The binder, a nanobody, covers a mostly helical surface on a TIGR03643 family protein from Pseudomonadota. Two stretches of the target chain form this patch: one mixes acidic and hydrophobic side chains, and the other includes a short loop between helices.

Target sequence: MAKPVPRLSADEIERIIATAWDDQPPFDRVLRLHGLNPGQVVQLLKRELTPNAYKVWTARTRGKPGR

Starting nanobody: EVQLVESGGGLVQTGDSLRLSCAASGSISSDNIMAWFRQAPGKQRELVARVLKNGIELYADFAKVRFTISRDTAKQTVYLQMSSLRPEDTAVYYCAVKIRGRYYWGQGTQVTVSS

The two are predicted to dock like this:
Amino acid sequence: MAKPVPRLSADEIERIIATAWDDQPPFDRVLRLHGLNPGQVVQLLKRELTPNAYKVWTARTRGKPGR
Amino acid sequence: EVQLVESGGGLVQTGDSLRLSCAASGSISSDNIMAWFRQAPGKQRELVARVLKNGIELYADFAKVRFTISRDTAKQTVYLQMSSLRPEDTAVYYCAVKIRGRYYWGQGTQVTVSS
Repeated sequence: MAKPVPRLSADEIERIIATAWDDQPPFDRVLRLHGLNPGQVVQLLKRELTPNAYKVWTARTRGKPGR
Repeated sequence: EVQLVESGGGLVQTGDSLRLSCAASGSISSDNIMAWFRQAPGKQRELVARVLKNGIELYADFAKVRFTISRDTAKQTVYLQMSSLRPEDTAVYYCAVKIRGRYYWGQGTQVTVSS
């Protein structure tokens, strides 16, 4: 089971989501800059994003080539 | 200098919808986060929703189903569409913009929801 996402301030959530949205390769900068592993990122975005935004992010993250 | 002017508040009944608008003037860009906060009598001001530079919308838990934030960057305007309003939504709603880590506020618009 992935480690639970710690309690985060609104500012921290903003920064993490901004990083994760365009992370290339996926999950790279969120780990280096914010200390979150992929499971924690998925947990946070699923909770914080609207369902449509979450679907868009998931599709981009799974479908993106490794550029 | 930034100025924010909210509008669209008023007295409505439970179950009604309202659309709040916030016109921003001054030096802001599409990179600035814009937000709505609210403050009910006797309570602390609380975040309702934010729109980030990428157009990402973030909501407080109470707002996720009933409220929608949107932004027209060409007009420097942010909106809050509120539906299925409840008496507990009664508050002054403040528009805000985040510049260099600080929020700057408008004067607020009153929303009152009667039962």

Every structure here, and the effect of every mutation, comes from computation rather than measurement. Residues are numbered sequentially along each chain, without an antibody numbering scheme. All mutations are in the binder. Each round is compared with the baseline, the best design so far, and only improvements are carried forward.

Round 1. Does R50H affect how the binder binds the target? R50 lies in CDR2, but the starting design cannot be placed reliably on the target, so its contacts are unknown.

Prediction: It seems to; binding weakens. Histidine is shorter than arginine and mostly uncharged, but with the variant's position also uncertain, no contact explains the result.

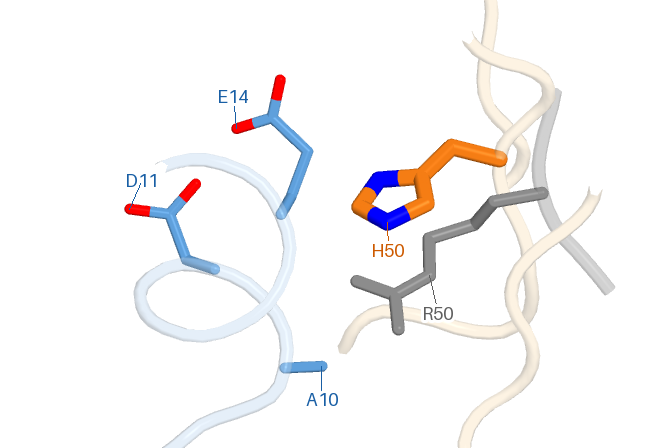
R50H near target A10, D11 and E14, with the old side chain gray, the new one orange and target residues blue. The close-ups each come from a single predicted structure, whose polar contacts are dashed; the text goes by what most predictions agree on, which may be fewer bonds.

Round 2. Is R50P/Y59F/Y103H favourable or unfavourable for binding? R50 and Y59 are in CDR2 and Y103 is in CDR3, none with known contacts.

Prediction: Unfavourable. The binder still has no dependable placement. Proline may strain the strand at position 50, but the three effects cannot be separated.

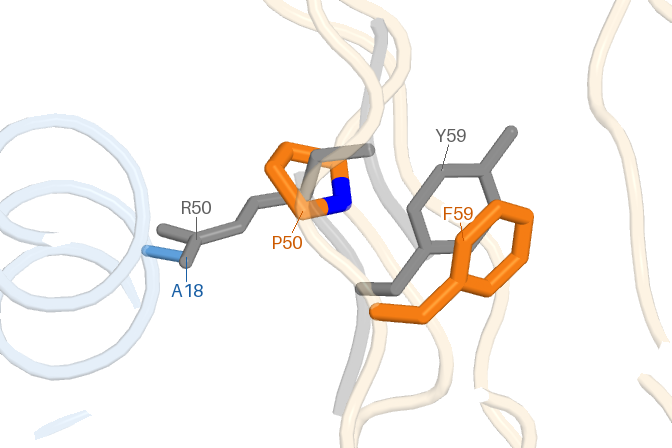
R50P and Y59F with target A18, the old binder laid onto the new pose.

Round 3. Does the R100S variant lose affinity for the target? R100 is in CDR3, with no established partner.

Prediction: No, affinity is about the same. Removing this long, charged side chain leaves the placement unresolved, and the starting design remains the baseline.

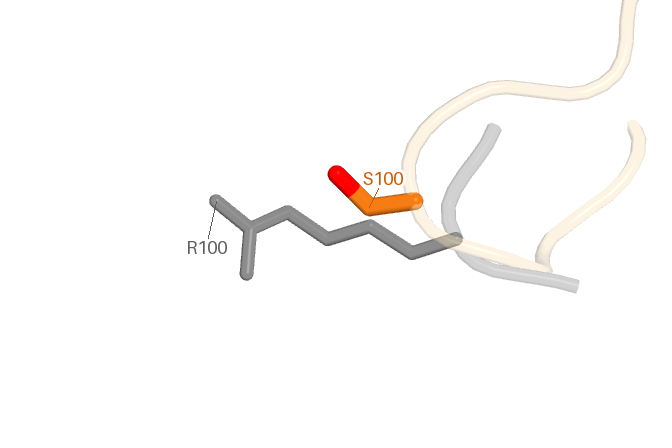
R100S, the old binder laid onto the new pose, with no target residue close enough to draw.

Round 4. With Y59A, would the binder hold the target more firmly? This cuts a CDR2 aromatic side chain, its contacts unknown, down to a methyl group.

Prediction: Yes, more firmly. A credible pose appears, with the backbone of A59 hydrogen-bonded to the backbone of target E48. Such pairing needs the chains to come close, which the tyrosine may have hindered. Y59A enters the baseline.

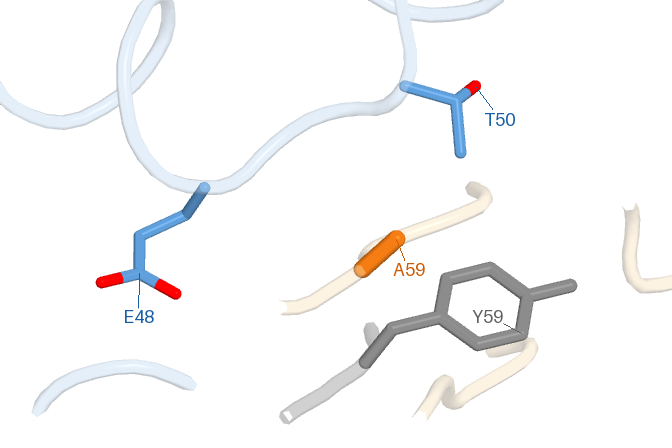
Y59A beside target E48 and T50.

Round 5. Does I33F/L58Y/A59T affect binding? I33, in CDR1, rests against target E14, L58 in CDR2 nestles among target I17, E48 and L49, and A59 makes the backbone bond to E48.

Prediction: It seems to; binding weakens sharply. The binder can no longer be placed with confidence. All three side chains grow, so crowding is plausible, though no single one can be blamed.

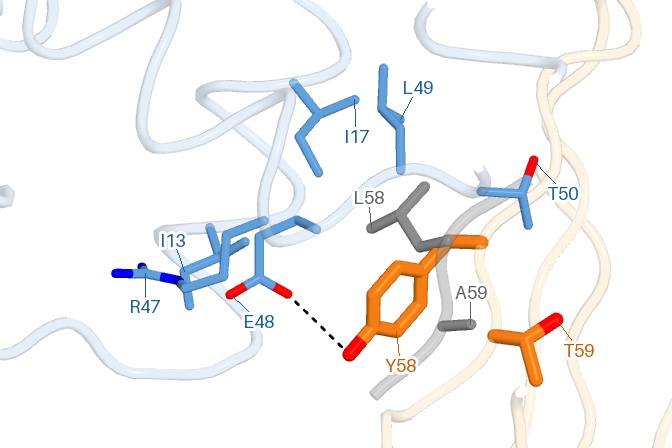
L58Y and A59T among target I13, I17, R47, E48, L49 and T50.

Round 6. Is A59W favourable or unfavourable for binding? The alanine touches target E48 through its backbone.

Prediction: Strongly unfavourable. The defined pose disappears. Tryptophan, like the original tyrosine, is probably too bulky to let the two backbones meet.

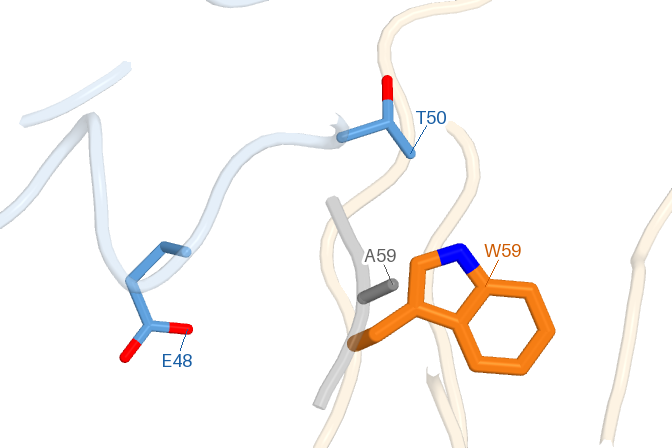
A59W beside target E48 and T50.

Round 7. Does the I56V/Y103S variant lose affinity? I56, in CDR2, lies against target I17 and W21, while Y103 only grazes target E14.

Prediction: Yes, affinity is lost. The placement becomes uncertain. Valine offers the hydrophobic patch one carbon less, which may matter, but so may the loss of the tyrosine ring.

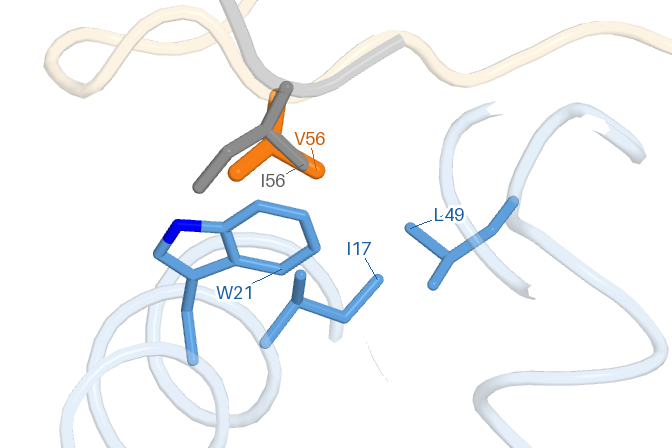
I56V near target I17, W21 and L49.

Round 8. With I33M/N54D, would the binder hold on more firmly? I33 rests against target E14, and N54, in CDR2, just brushes target D22.

Prediction: Yes, more firmly. The contacts do not readily explain it: M33 only skims E14, and D54 puts a negative charge near the negative D22. Elsewhere, binder R50 settles against target A10 and binder L52 against target I17, while R50 loses its salt bridge to target E14 and framework K64 leaves target E48. The gain may come from this resettling. Both mutations enter the baseline.

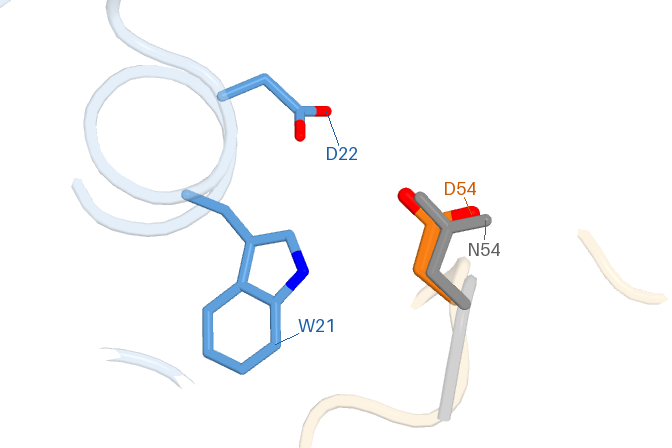
N54D beside target W21 and D22.

Round 9. Does L52Y/I56V affect binding? In CDR2, L52 sits against target E14 and I17, and I56 against target I17 and W21.

Prediction: It seems to; binding weakens greatly. No reliable pose remains. Tyrosine may be too large for this spot on the helix. I56V has now appeared in two setbacks, although never alone.

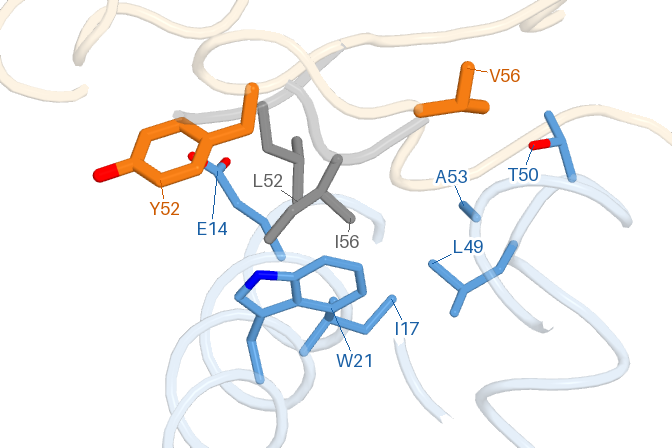
L52Y and I56V near target E14, I17, W21 and L49, the variant laid onto the earlier design's pose.

Round 10. Is M33S/L58F/K98N favourable or unfavourable for binding? M33 lightly touches target E14, L58 contacts target I17, E48 and L49, and K98, in CDR3, forms salt bridges with target D11 and E14.

Prediction: Very unfavourable. The binder loses its settled position. Neutral asparagine cannot replace lysine's attraction to the acidic pair, and a rigid ring may fit poorly where leucine sat. Any of the three mutations could contribute.

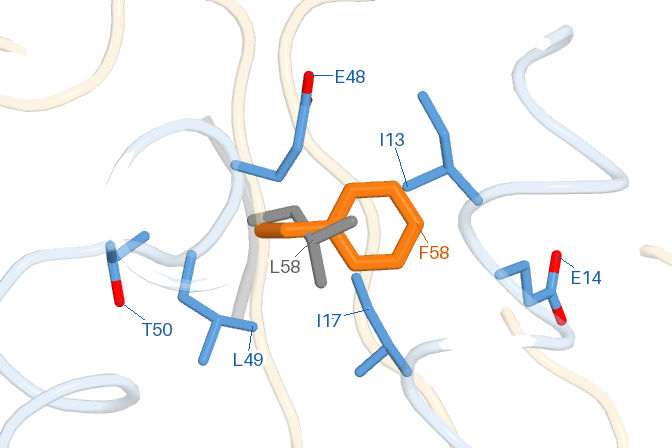
L58F among target I13, E14, I17, E48, L49 and T50.

Round 11. Does the L52I/D54N/A59S variant lose affinity? L52 leans on target E14 and I17, D54 lies close to the like charge of target D22, and A59 pairs with the backbone of target E48.

Prediction: No, it gains a great deal of affinity. I52 and S59 keep their predecessors' contacts, and the restored N54 hydrogen-bonds to D22. Binder K53 now meets target A18, and binder K64 moves a hydrogen bond from the backbone of target K46 to that of L49. Trading repulsion for a hydrogen bond is an appealing explanation, but the round does not isolate it. All three mutations enter the baseline.

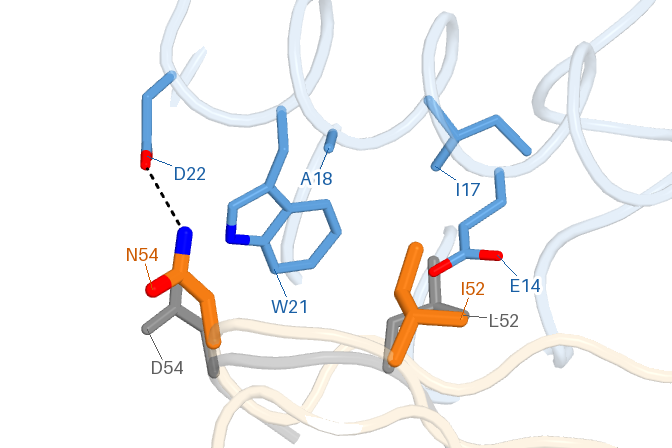
L52I and D54N near target E14, I17, A18, W21 and D22.

Round 12. With R50G/S59T, would the binder hold on more firmly? R50 lies against target A10 and hydrogen-bonds to its backbone, while S59 makes the backbone bond to target E48.

Prediction: No, much less firmly. T59 keeps that bond, but G50 makes no lasting contact. Binder F37 now touches A10, while binder K53 leaves target A18 and binder L58 leaves target I17 and E48. Removing arginine's side chain, adding threonine's branch, or both may shift the binder off its seat.

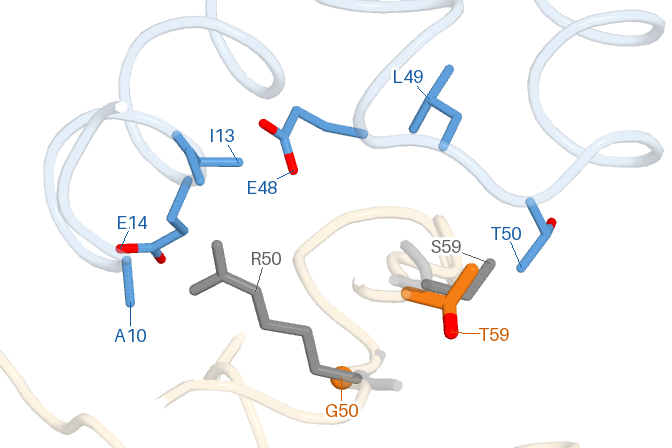
S59T and R50G near target A10, I13, E14, E48, L49 and T50.

Round 13. Does N54G/K98N affect binding? N54 hydrogen-bonds to target D22, and K98 pairs its charge with target D11 and E14.

Prediction: It seems to; binding weakens sharply. The pose becomes unreliable. The mutations remove polar anchors at both ends of the acidic stretch, a likely cause, though their shares are unknown.

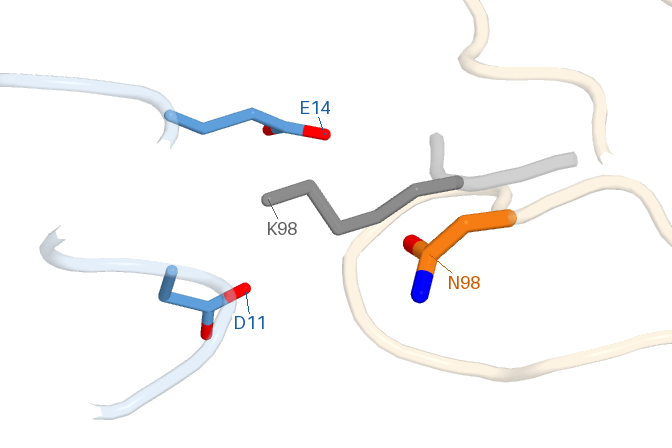
K98N beside target D11 and E14.

Round 14. Is S59P favourable or unfavourable for binding? The serine's backbone is hydrogen-bonded to that of target E48.

Prediction: Strongly unfavourable. No convincing placement survives. Proline has no backbone NH to donate and restricts the chain's shape, so it probably disrupts the pairing despite its modest size.

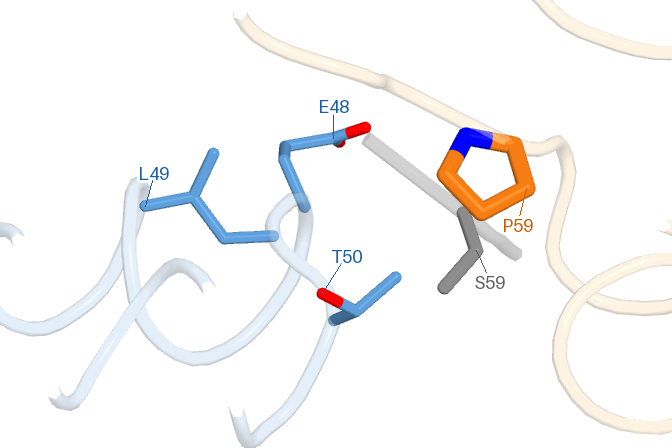
S59P beside target E48, L49 and T50.

Round 15. Does the L58F/S59Y/R100N variant lose affinity? L58 is tucked against target I17, E48 and L49, S59 bonds to the E48 backbone, and R100 has no consistent partner.

Prediction: Yes, much affinity is lost. The binder's position is again uncertain. The two adjacent rings are likelier causes than R100N, particularly as removing tyrosine from position 59 helped in round 4.

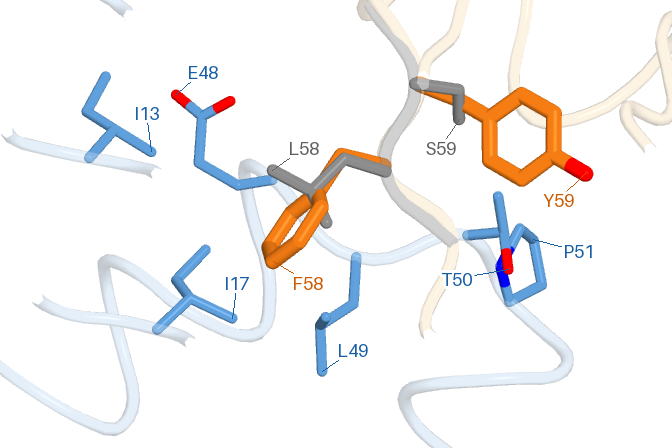
L58F and S59Y near target I17, E48, L49, T50 and P51, the variant laid onto the earlier design's pose.

Round 16. With E57T, would the binder hold on more firmly? E57, in CDR2, lies against target T50 and hydrogen-bonds to it both backbone to backbone and through a side chain.

Prediction: No, far less firmly. A trustworthy pose is lost. Threonine could in principle keep the backbone bond, so glutamate's reach or charge probably matters too.

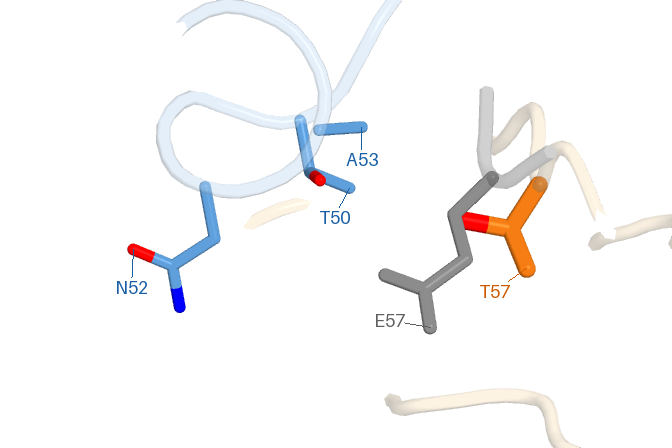
E57T beside target T50, N52 and A53.

Round 17. Does S59R affect binding? The serine sits at the backbone pairing with target E48.

Prediction: It seems to; binding weakens greatly. The binder has no clear placement. A positive charge near a glutamate might look attractive, but the contact here is between backbones, and arginine's bulk probably gets in the way.

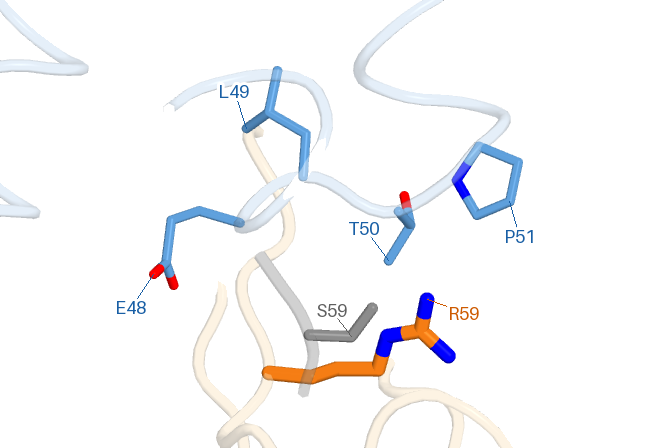
S59R beside target E48, L49, T50 and P51.

Round 18. Is R50K/I56P/L58E favourable or unfavourable for binding? R50 hydrogen-bonds to the backbone of target A10, I56 rests on target W21, and L58 contacts target I17, E48 and L49.

Prediction: Very unfavourable. The pose cannot be trusted. Glutamate brings a negative charge to a largely hydrophobic spot beside E48, proline may distort CDR2, and lysine may not reproduce arginine's hydrogen bonding. Their effects cannot be told apart.

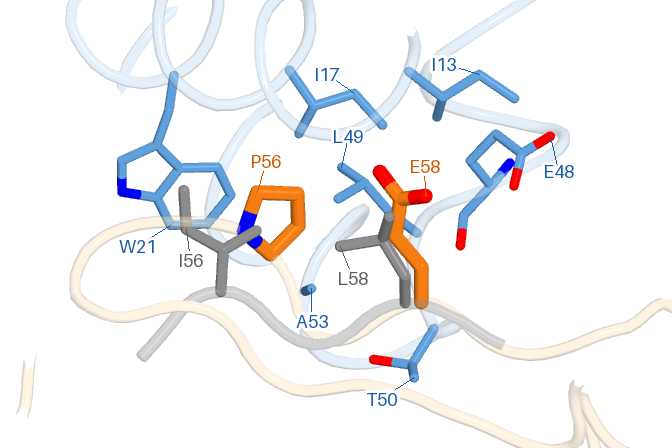
L58E and I56P near target I17, W21, E48 and L49, the variant laid onto the earlier design's pose.

The best design overall comes from round 11 and differs from the start by I33M/L52I/Y59S. It is predicted to bind far better than the starting nanobody, with moderate confidence in the modelled interface.

Final nanobody: EVQLVESGGGLVQTGDSLRLSCAASGSISSDNMMAWFRQAPGKQRELVARVIKNGIELSADFAKVRFTISRDTAKQTVYLQMSSLRPEDTAVYYCAVKIRGRYYWGQGTQVTVSS

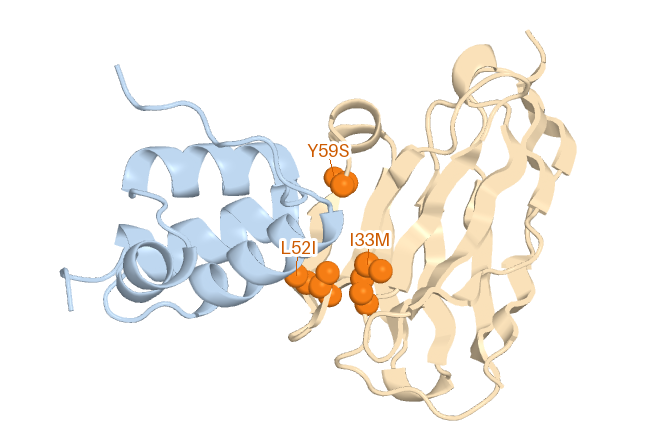
The whole final complex, with the target pale blue, the binder pale orange and the side chains that differ from the start as orange spheres.

Against this target, the predictions favour an interface carried mainly by CDR2, with binder residues 57 and 59 pairing backbone to backbone with target T50 and E48. The single mutations give the firmest guidance: keep glutamate at 57 rather than threonine, and keep 59 small, as alanine or serine. Tyrosine, tryptophan, arginine and proline at 59 are all disfavoured, and threonine appears there only in combinations that fare poorly.

The remaining preferences rest largely on modelled contacts and combined mutations. Aliphatic side chains suit binder I52, I56 and L58, which cover the hydrophobic patch of target I17, W21 and L49. Along the acidic stretch, the predictions favour a positive K98 for target D11 and E14, a neutral hydrogen-bonding N54 for target D22, and arginine at 50 to reach the backbone of target A10. Binder M33, K53, K64 and Y103 add supporting contacts with target E14, A18, the region around L49, and D11, respectively. The changes to avoid, by these predictions, are aromatic rings at 52 or 58, a charge at 58, shortening 56, proline at these CDR2 contacts, and stripping away the polar anchors.